Designing an antibody against an Aquimarina YEATS family protein

Our target is a YEATS family protein from Aquimarina, or possibly one domain of it: MEQKYNLKAILNTNYEPITFRLKGKPHYQIFLQIESSSFDPGLDQVTYVEYKLHKTFKNRTRIAKSKHNNFEIEIKAWGTFVVQCTVGQKDAEPFVFSQDIKDVLEKKAV

Our starting binder is an antibody Fv: VH: QVQLVQSGAEVKKPGSSVKVSCKASGYSFTFVTYNWVRQAPGQGLEWMGRIFPISGDTDYNGKFKGRVTITADKSTSTAYMELSSLRSEDTAVYYCARDDDAGIPFQYWGQGTLVTVSS VL: DIVMTQTPLSLPVTPGEPASISCRSSKSLEDSEGNTLLYWYLQKPGQSPQLLIYQVSNRASGVPDRFSGSGSGTDFTLKISRVEAEDVGVYYCAQGDEDPITFGGGTKVEIK

The two are predicted to dock like this:
Amino acid sequence: MEQKYNLKAILNTNYEPITFRLKGKPHYQIFLQIESSSFDPGLDQVTYVEYKLHKTFKNRTRIAKSKHNNFEIEIKAWGTFVVQCTVGQKDAEPFVFSQDIKDVLEKKAV
Amino acid sequence: QVQLVQSGAEVKKPGSSVKVSCKASGYSFTFVTYNWVRQAPGQGLEWMGRIFPISGDTDYNGKFKGRVTITADKSTSTAYMELSSLRSEDTAVYYCARDDDAGIPFQYWGQGTLVTVSS
Amino acid sequence: DIVMTQTPLSLPVTPGEPASISCRSSKSLEDSEGNTLLYWYLQKPGQSPQLLIYQVSNRASGVPDRFSGSGSGTDFTLKISRVEAEDVGVYYCAQGDEDPITFGGGTKVEIK
């Protein structure tokens, strides 16, 4: 079954997750986006993206309604986990898929 | 599944050093935090420090300042803890413990390594 | 360092009866995101510790429903609704809010 949309994670120039410290503890700074598997219509029919994060997040559900940088959200995480993505579409049922951030990061590494 | 296998028990003299290994298997080594926790006989748990292998960053419990060194070898998926200037009160079981992928602390534990410090 | 104080130190129980363990921290355990970084571990006789509860009240994978965690601020409780023989061991609370990570002194649960 062909996947219509995919999760994308923004990496640094060395294709590694962006790391930082918060209260002395290591964290990942992760920018999540959606990408389309097709060039046309791309993301034209997308109206929102809901990112359901790991249950350790206080606010698990993040909704991006702006097309800015392909419905980008920023998260500050202790690690990687499965994100359930709900892609809202004009005049169609939402497209739902899940992807582990770890797999996205590893696929982007050179 | 995730497994952490530690090196075997050691008997050491006071003033010497010990280096305990923790071999990780069944998952990615680089993207998770590894901790060292010790337990003296009949006592509770004491966090010694951690390493974040992707960056090489370490953090230590100040109680052990200058005596503990934690390292990681990405090529062998192995974390190490070295404790120097050993004293009899350092006799303990030493555990390595790994966070889960999402960062929940001490999800996976090694079997423990008994280090005995005696004259 | 954040001091974690557990009571009781020893908890003999009759199988099938409830058990309750208290953990107090010397400081609030709330991080900058509003999460409460309080964890519970069980060390069964002769075994390594195992995670039971993370962030106050969330059961780790494979942990039975009879285990529940609660609390806020500086006061936390682990409850076992019906103690079983396999639940014997030493229970530790731990905080992950400030380094160094610190554990409570432990509560030994045993069958009377």

The site combines loops and strands, mixing basic residues such as Arg21, Lys23 and Lys102 with the rings of Pro26, Tyr28 and Trp78. Binder residues are marked heavy or light, and unmarked residues are the target's. Numbering runs sequentially along each chain, without an antibody scheme.

Every structure and binding outcome here is computed, and none is measured. Each round changes the reference, our best design so far, and is judged against it.

Problem: Is heavy F52Y + heavy T58S + light E98W likely to gain or lose affinity?

Solution: It is predicted to lose affinity. In the reference, heavy Phe52 rests against Thr19, Pro26 and Tyr28, while the other two positions only graze the target. An added hydroxyl might fit poorly there, but the variant has no reliable pose to check.

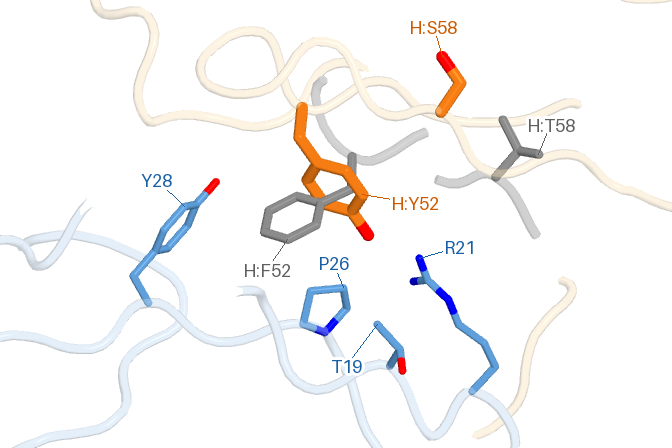
Heavy F52Y + heavy T58S, with old side chains gray, new ones orange, and target Thr19, Arg21, Pro26 and Tyr28 blue. Each close-up shows one of several predicted models, with close polar atoms joined by dashes; some don't hold up in repeat predictions, and the text doesn't count them.

Problem: For binding, is heavy F52I + light S32V an upgrade or a downgrade?

Solution: A predicted upgrade, and both changes enter the reference. Heavy Ile52 keeps only the Pro26 contact, but heavy Arg50 now reaches Gly24 and Pro26, perhaps because the smaller side chain lets CDR-H2 settle differently. Light Val32, like the serine before it, merely brushes Leu22.

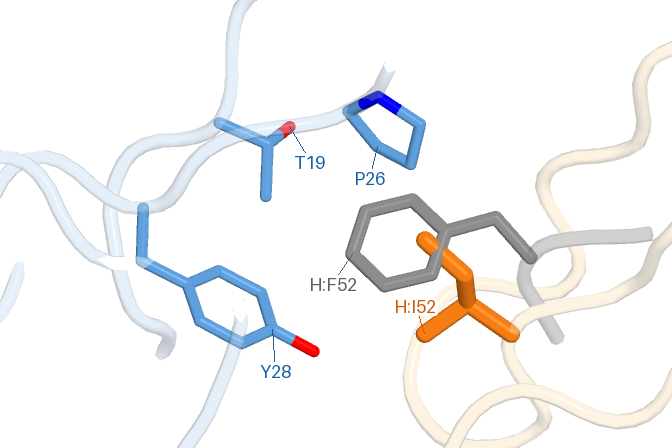
Heavy F52I beside Thr19, Pro26 and Tyr28.

Problem: Would light D97G + light D99Q leave binding unaffected?

Solution: No, predicted binding drops. In CDR-L3, light Gly97 gives up a salt bridge to Lys23, a plausible cause. Light Gln99 hydrogen-bonds to the Gly24 backbone, whereas the aspartate had a backbone bond with Lys23.

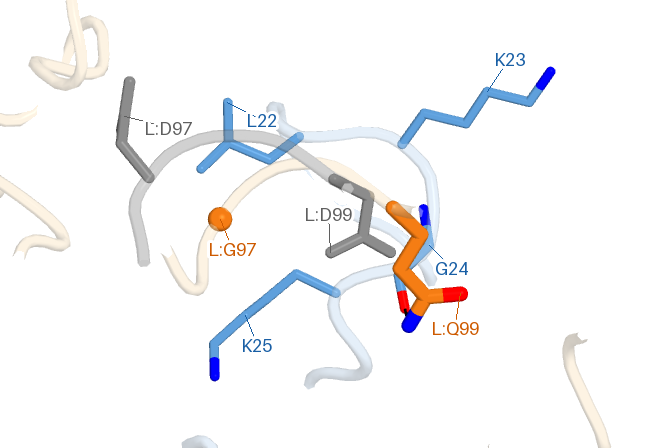
Light D97G + light D99Q beside Lys23, Gly24 and Lys25.

Problem: Is binding preserved, improved or reduced after heavy F31M + heavy V32F + light D99Q?

Solution: Sharply reduced, in the prediction. In the reference, heavy Phe31 touches Leu105 and hydrogen-bonds to Tyr28 through its backbone, while heavy Val32 makes no lasting contact. The variant cannot be placed reliably, so the cause stays open.

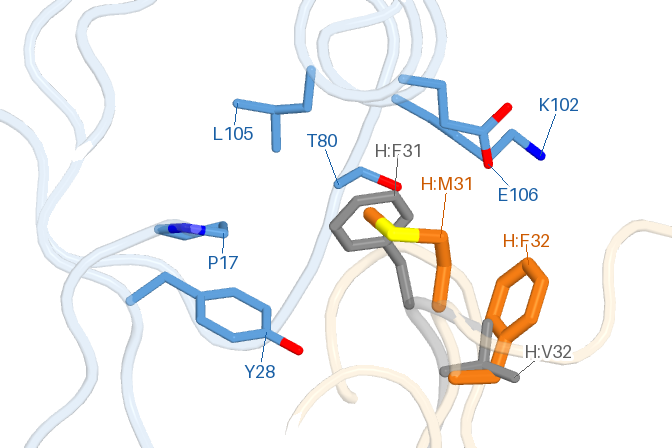
Heavy F31M + heavy V32F laid onto the reference pose near Tyr28 and Leu105.

Problem: Is heavy S28D + heavy F31L + light G34W an upgrade over the reference?

Solution: Yes, a predicted upgrade, and all three carry forward. Where light Gly34 only skimmed Lys58, light Trp34 lies against His27, Thr56, Phe57, Ala77 and Trp78 and hydrogen-bonds to His27. Its CDR-L1 neighbours gain hydrogen bonds too. Heavy Leu31 leans on Tyr28, and heavy Asp28 makes no stable contact. The broad indole ring probably contributes most, though it is never tested alone.

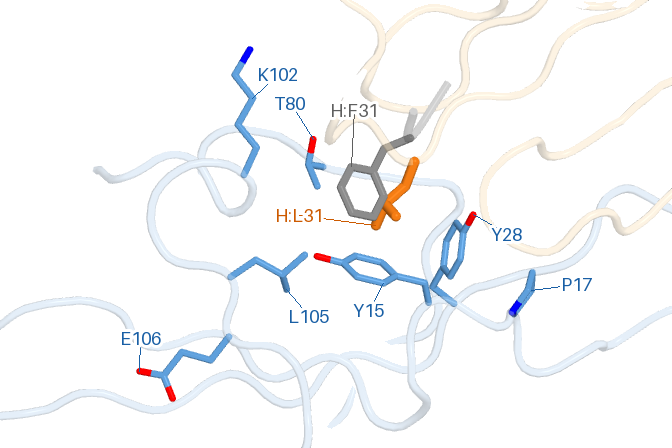
Heavy F31L near Pro17, Tyr28 and Leu105.

Problem: Should heavy D28S + heavy R50D + light D99Q gain or lose affinity?

Solution: It is expected to gain, and becomes the reference. Heavy Asp50 replaces a positive charge near Arg21 with a negative one, taking over a salt bridge from heavy Asp59. Light Gln99 turns glancing contacts into hydrogen bonds with the Lys23 and Gly24 backbones. Either could help, although that glutamine also appears in two earlier losses. The restored heavy Ser28 stays off the target.

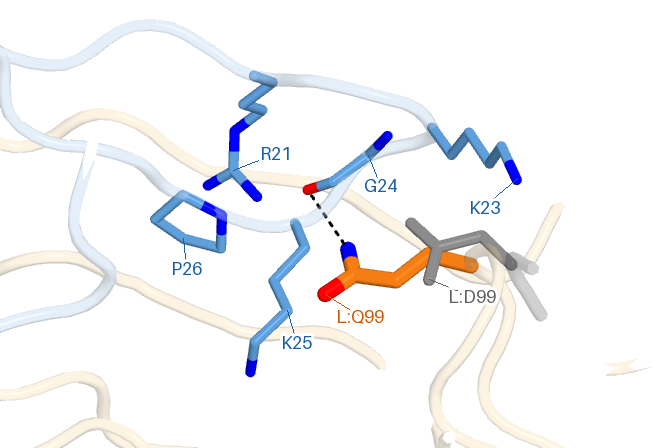
Light D99Q beside Arg21, Lys23 and Gly24.

Problem: Is it true that heavy S55G + light D31E + light E33D leaves binding unaffected?

Solution: No, computed binding falls. Light Glu31 retains the links to Lys23 and Lys58, but light Asp33 loses the Arg62 salt bridge, perhaps for being one carbon shorter. Heavy Gly55 also loses contact with Pro17.

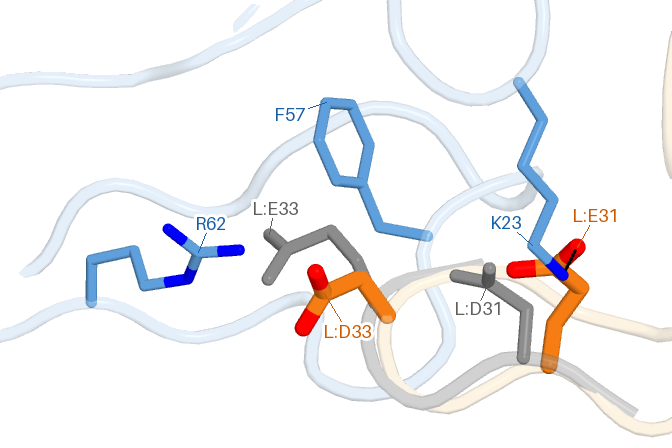
Light D31E + light E33D near Lys23, Phe57 and Arg62.

Problem: Does heavy L31F + heavy G103Y + light Y39R preserve, improve or reduce binding?

Solution: It reduces predicted binding. Heavy Tyr103 trades a backbone bond to Lys25 for extensive packing around Trp78, and heavy Phe31 leaves Tyr28 for Thr80 and Leu105. Light Arg39 adds positive charge without finding a target partner. The contacts do not single out a cause, and added packing evidently guarantees nothing.

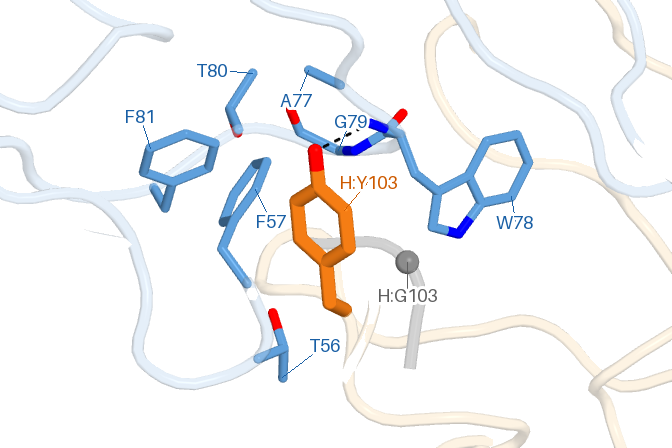
Heavy G103Y among Thr56, Phe57, Trp78 and Phe81.

Problem: Is heavy T33M + heavy D57W + heavy D101L an upgrade or a downgrade?

Solution: A large predicted downgrade. The new side chains touch Pro26, Phe20 and Lys102 respectively, but two salt bridges vanish: heavy Asp57 with Arg21 and heavy Asp101 with Lys102. Hydrophobic contact seems a poor substitute for charge pairing here.

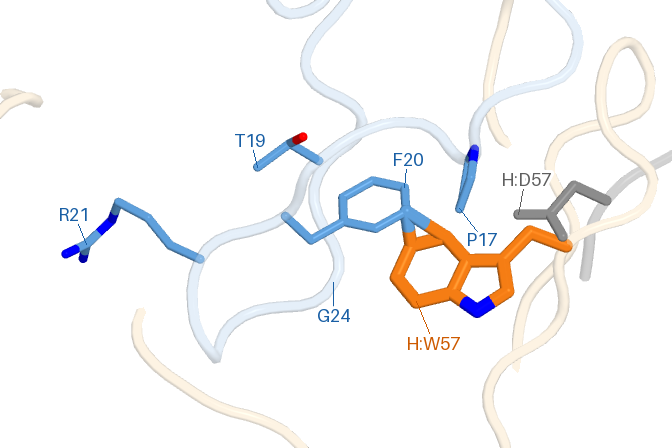
Heavy D57W near Pro17, Phe20 and Arg21.

Problem: Does heavy D50Q + light V32Q + light Q99S improve on the reference?

Solution: No, predicted binding is far weaker. Neutral heavy Gln50 offers Arg21 only a hydrogen bond, although heavy Asp59 resumes its salt bridge. Light Ser99 loses the bonds to Lys23 and Gly24, while light Gln32 remains peripheral. The changes at heavy 50 and light 99 may both matter.

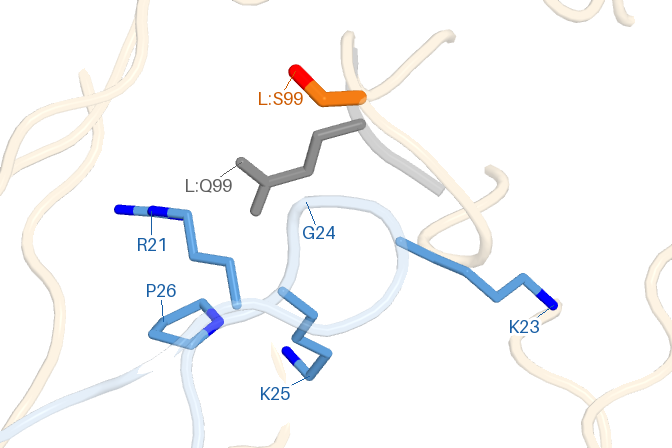
Light Q99S beside Lys23 and Gly24.

Problem: Is affinity likely to rise or fall with heavy D57F + light E33R?

Solution: It is predicted to fall steeply. Heavy Phe57 meets Thr19 but cannot pair with Arg21. Light Arg33 keeps the backbone bond to Lys58, yet puts a positive charge where an acid paired with Arg62.

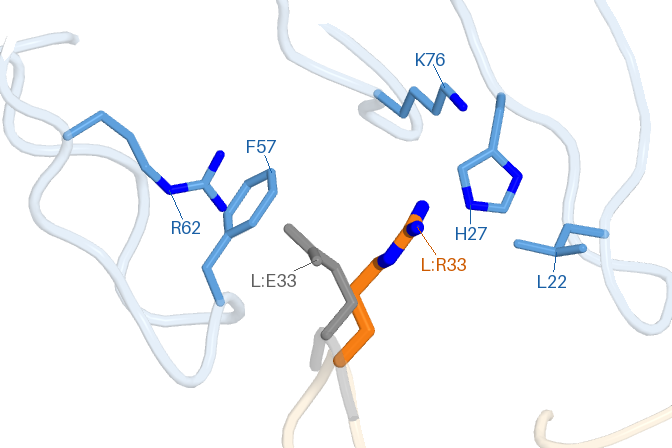
Light E33R near Phe57, Arg62 and Lys76.

Problem: Would you call heavy T58N + heavy D99Y + light E33R an upgrade or a downgrade?

Solution: A large downgrade, as modelled. The two heavy positions only graze Arg21 and Lys25, before and after. The Arg62 salt bridge goes again, making it a suspect, though removing a second acid near this basic surface may add to the cost.

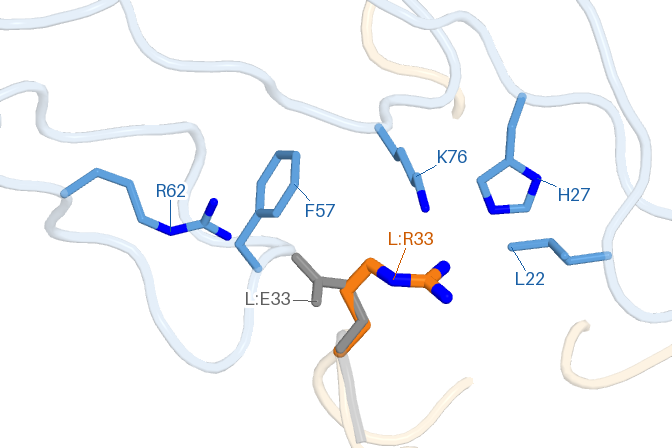
Light E33R with His27, Arg62 and Lys76.

Problem: Would binding be unaffected by light W34I + light D97W?

Solution: No, it is predicted to drop greatly. Light Ile34 reaches only Trp78, abandoning Thr56, Phe57 and Ala77, which suggests this patch needs breadth as well as hydrophobicity. Light Trp97 lies against Lys23 but forfeits the salt bridge, and light Glu33 loses Arg62 too.

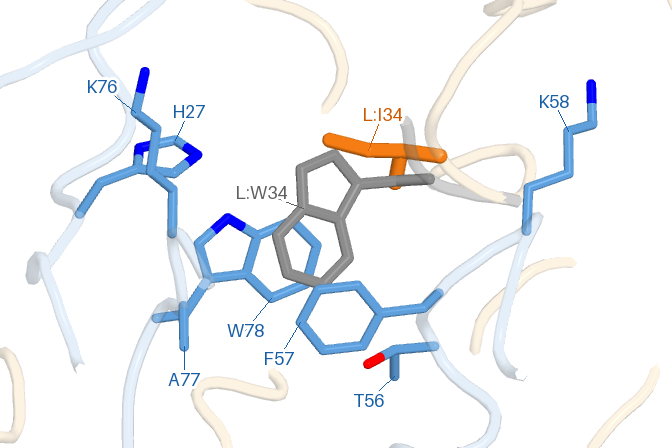
Light W34I beside Thr56, Phe57, Ala77 and Trp78.

Problem: After heavy D101W + light E33G, is binding preserved, improved or reduced?

Solution: Predicted binding is greatly reduced. Both positions still make backbone hydrogen bonds, with heavy Trp101 shifting its bond from Thr80 to Gly79. The lost salt bridges to Lys102 and Arg62 are the likely cost.

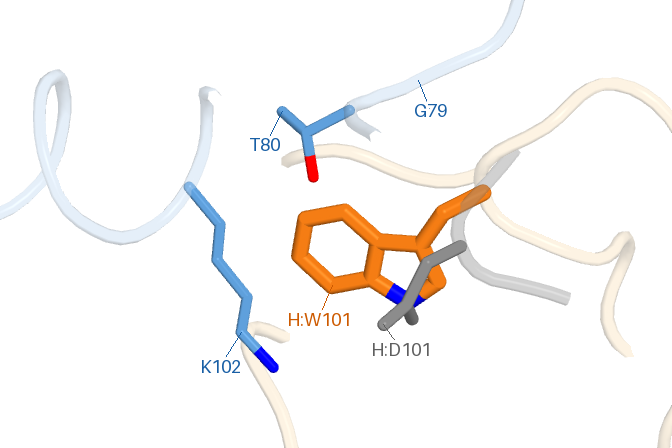
Heavy D101W beside Gly79, Thr80 and Lys102.

Problem: Is heavy I54V + heavy D101G an upgrade over the reference?

Solution: No, a predicted downgrade. Heavy Val54 exchanges Ile18 for Pro17 and Tyr28. Heavy Gly101 still bonds to Thr80 through its backbone but cannot pair with Lys102, again suggesting that the acid matters.

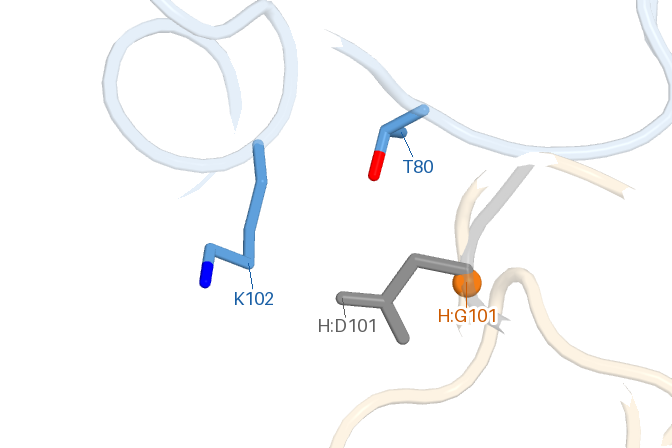
Heavy D101G beside Thr80 and Lys102.

The best design is therefore the reference from round six, predicted to bind far better than the start. It carries heavy F31L + R50D + F52I and light S32V + G34W + D99Q.

Its sequence is: VH: QVQLVQSGAEVKKPGSSVKVSCKASGYSFTLVTYNWVRQAPGQGLEWMGDIIPISGDTDYNGKFKGRVTITADKSTSTAYMELSSLRSEDTAVYYCARDDDAGIPFQYWGQGTLVTVSS VL: DIVMTQTPLSLPVTPGEPASISCRSSKSLEDVEWNTLLYWYLQKPGQSPQLLIYQVSNRASGVPDRFSGSGSGTDFTLKISRVEAEDVGVYYCAQGDEQPITFGGGTKVEIK

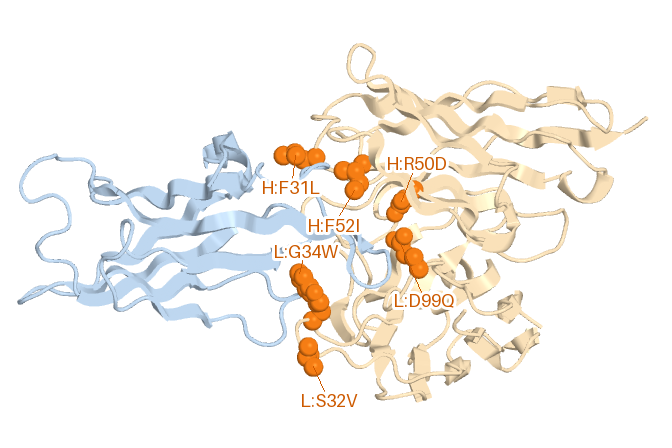
The final complex, with the target pale blue, the binder pale orange and side chains that differ from the start as orange spheres.

So what does this target want? The predictions favor acids facing its basic residues: heavy Asp50 and heavy Asp57 at Arg21, heavy Asp101 at Lys102, light Asp31 and light Asp97 at Lys23, and the longer light Glu33 at Arg62. They also favor a broad aromatic at light 34 against Phe57 and Trp78, medium aliphatic side chains at heavy 31 and heavy 52 against Tyr28 and Pro26, and a hydrogen-bonding glutamine at light 99.

Because the changes come in groups, each preference is an inference. The most consistent warning is against trading a salt-bridging acid for a hydrophobic, neutral or positive residue: every variant that does so is predicted to bind less well, even when it gains new packing.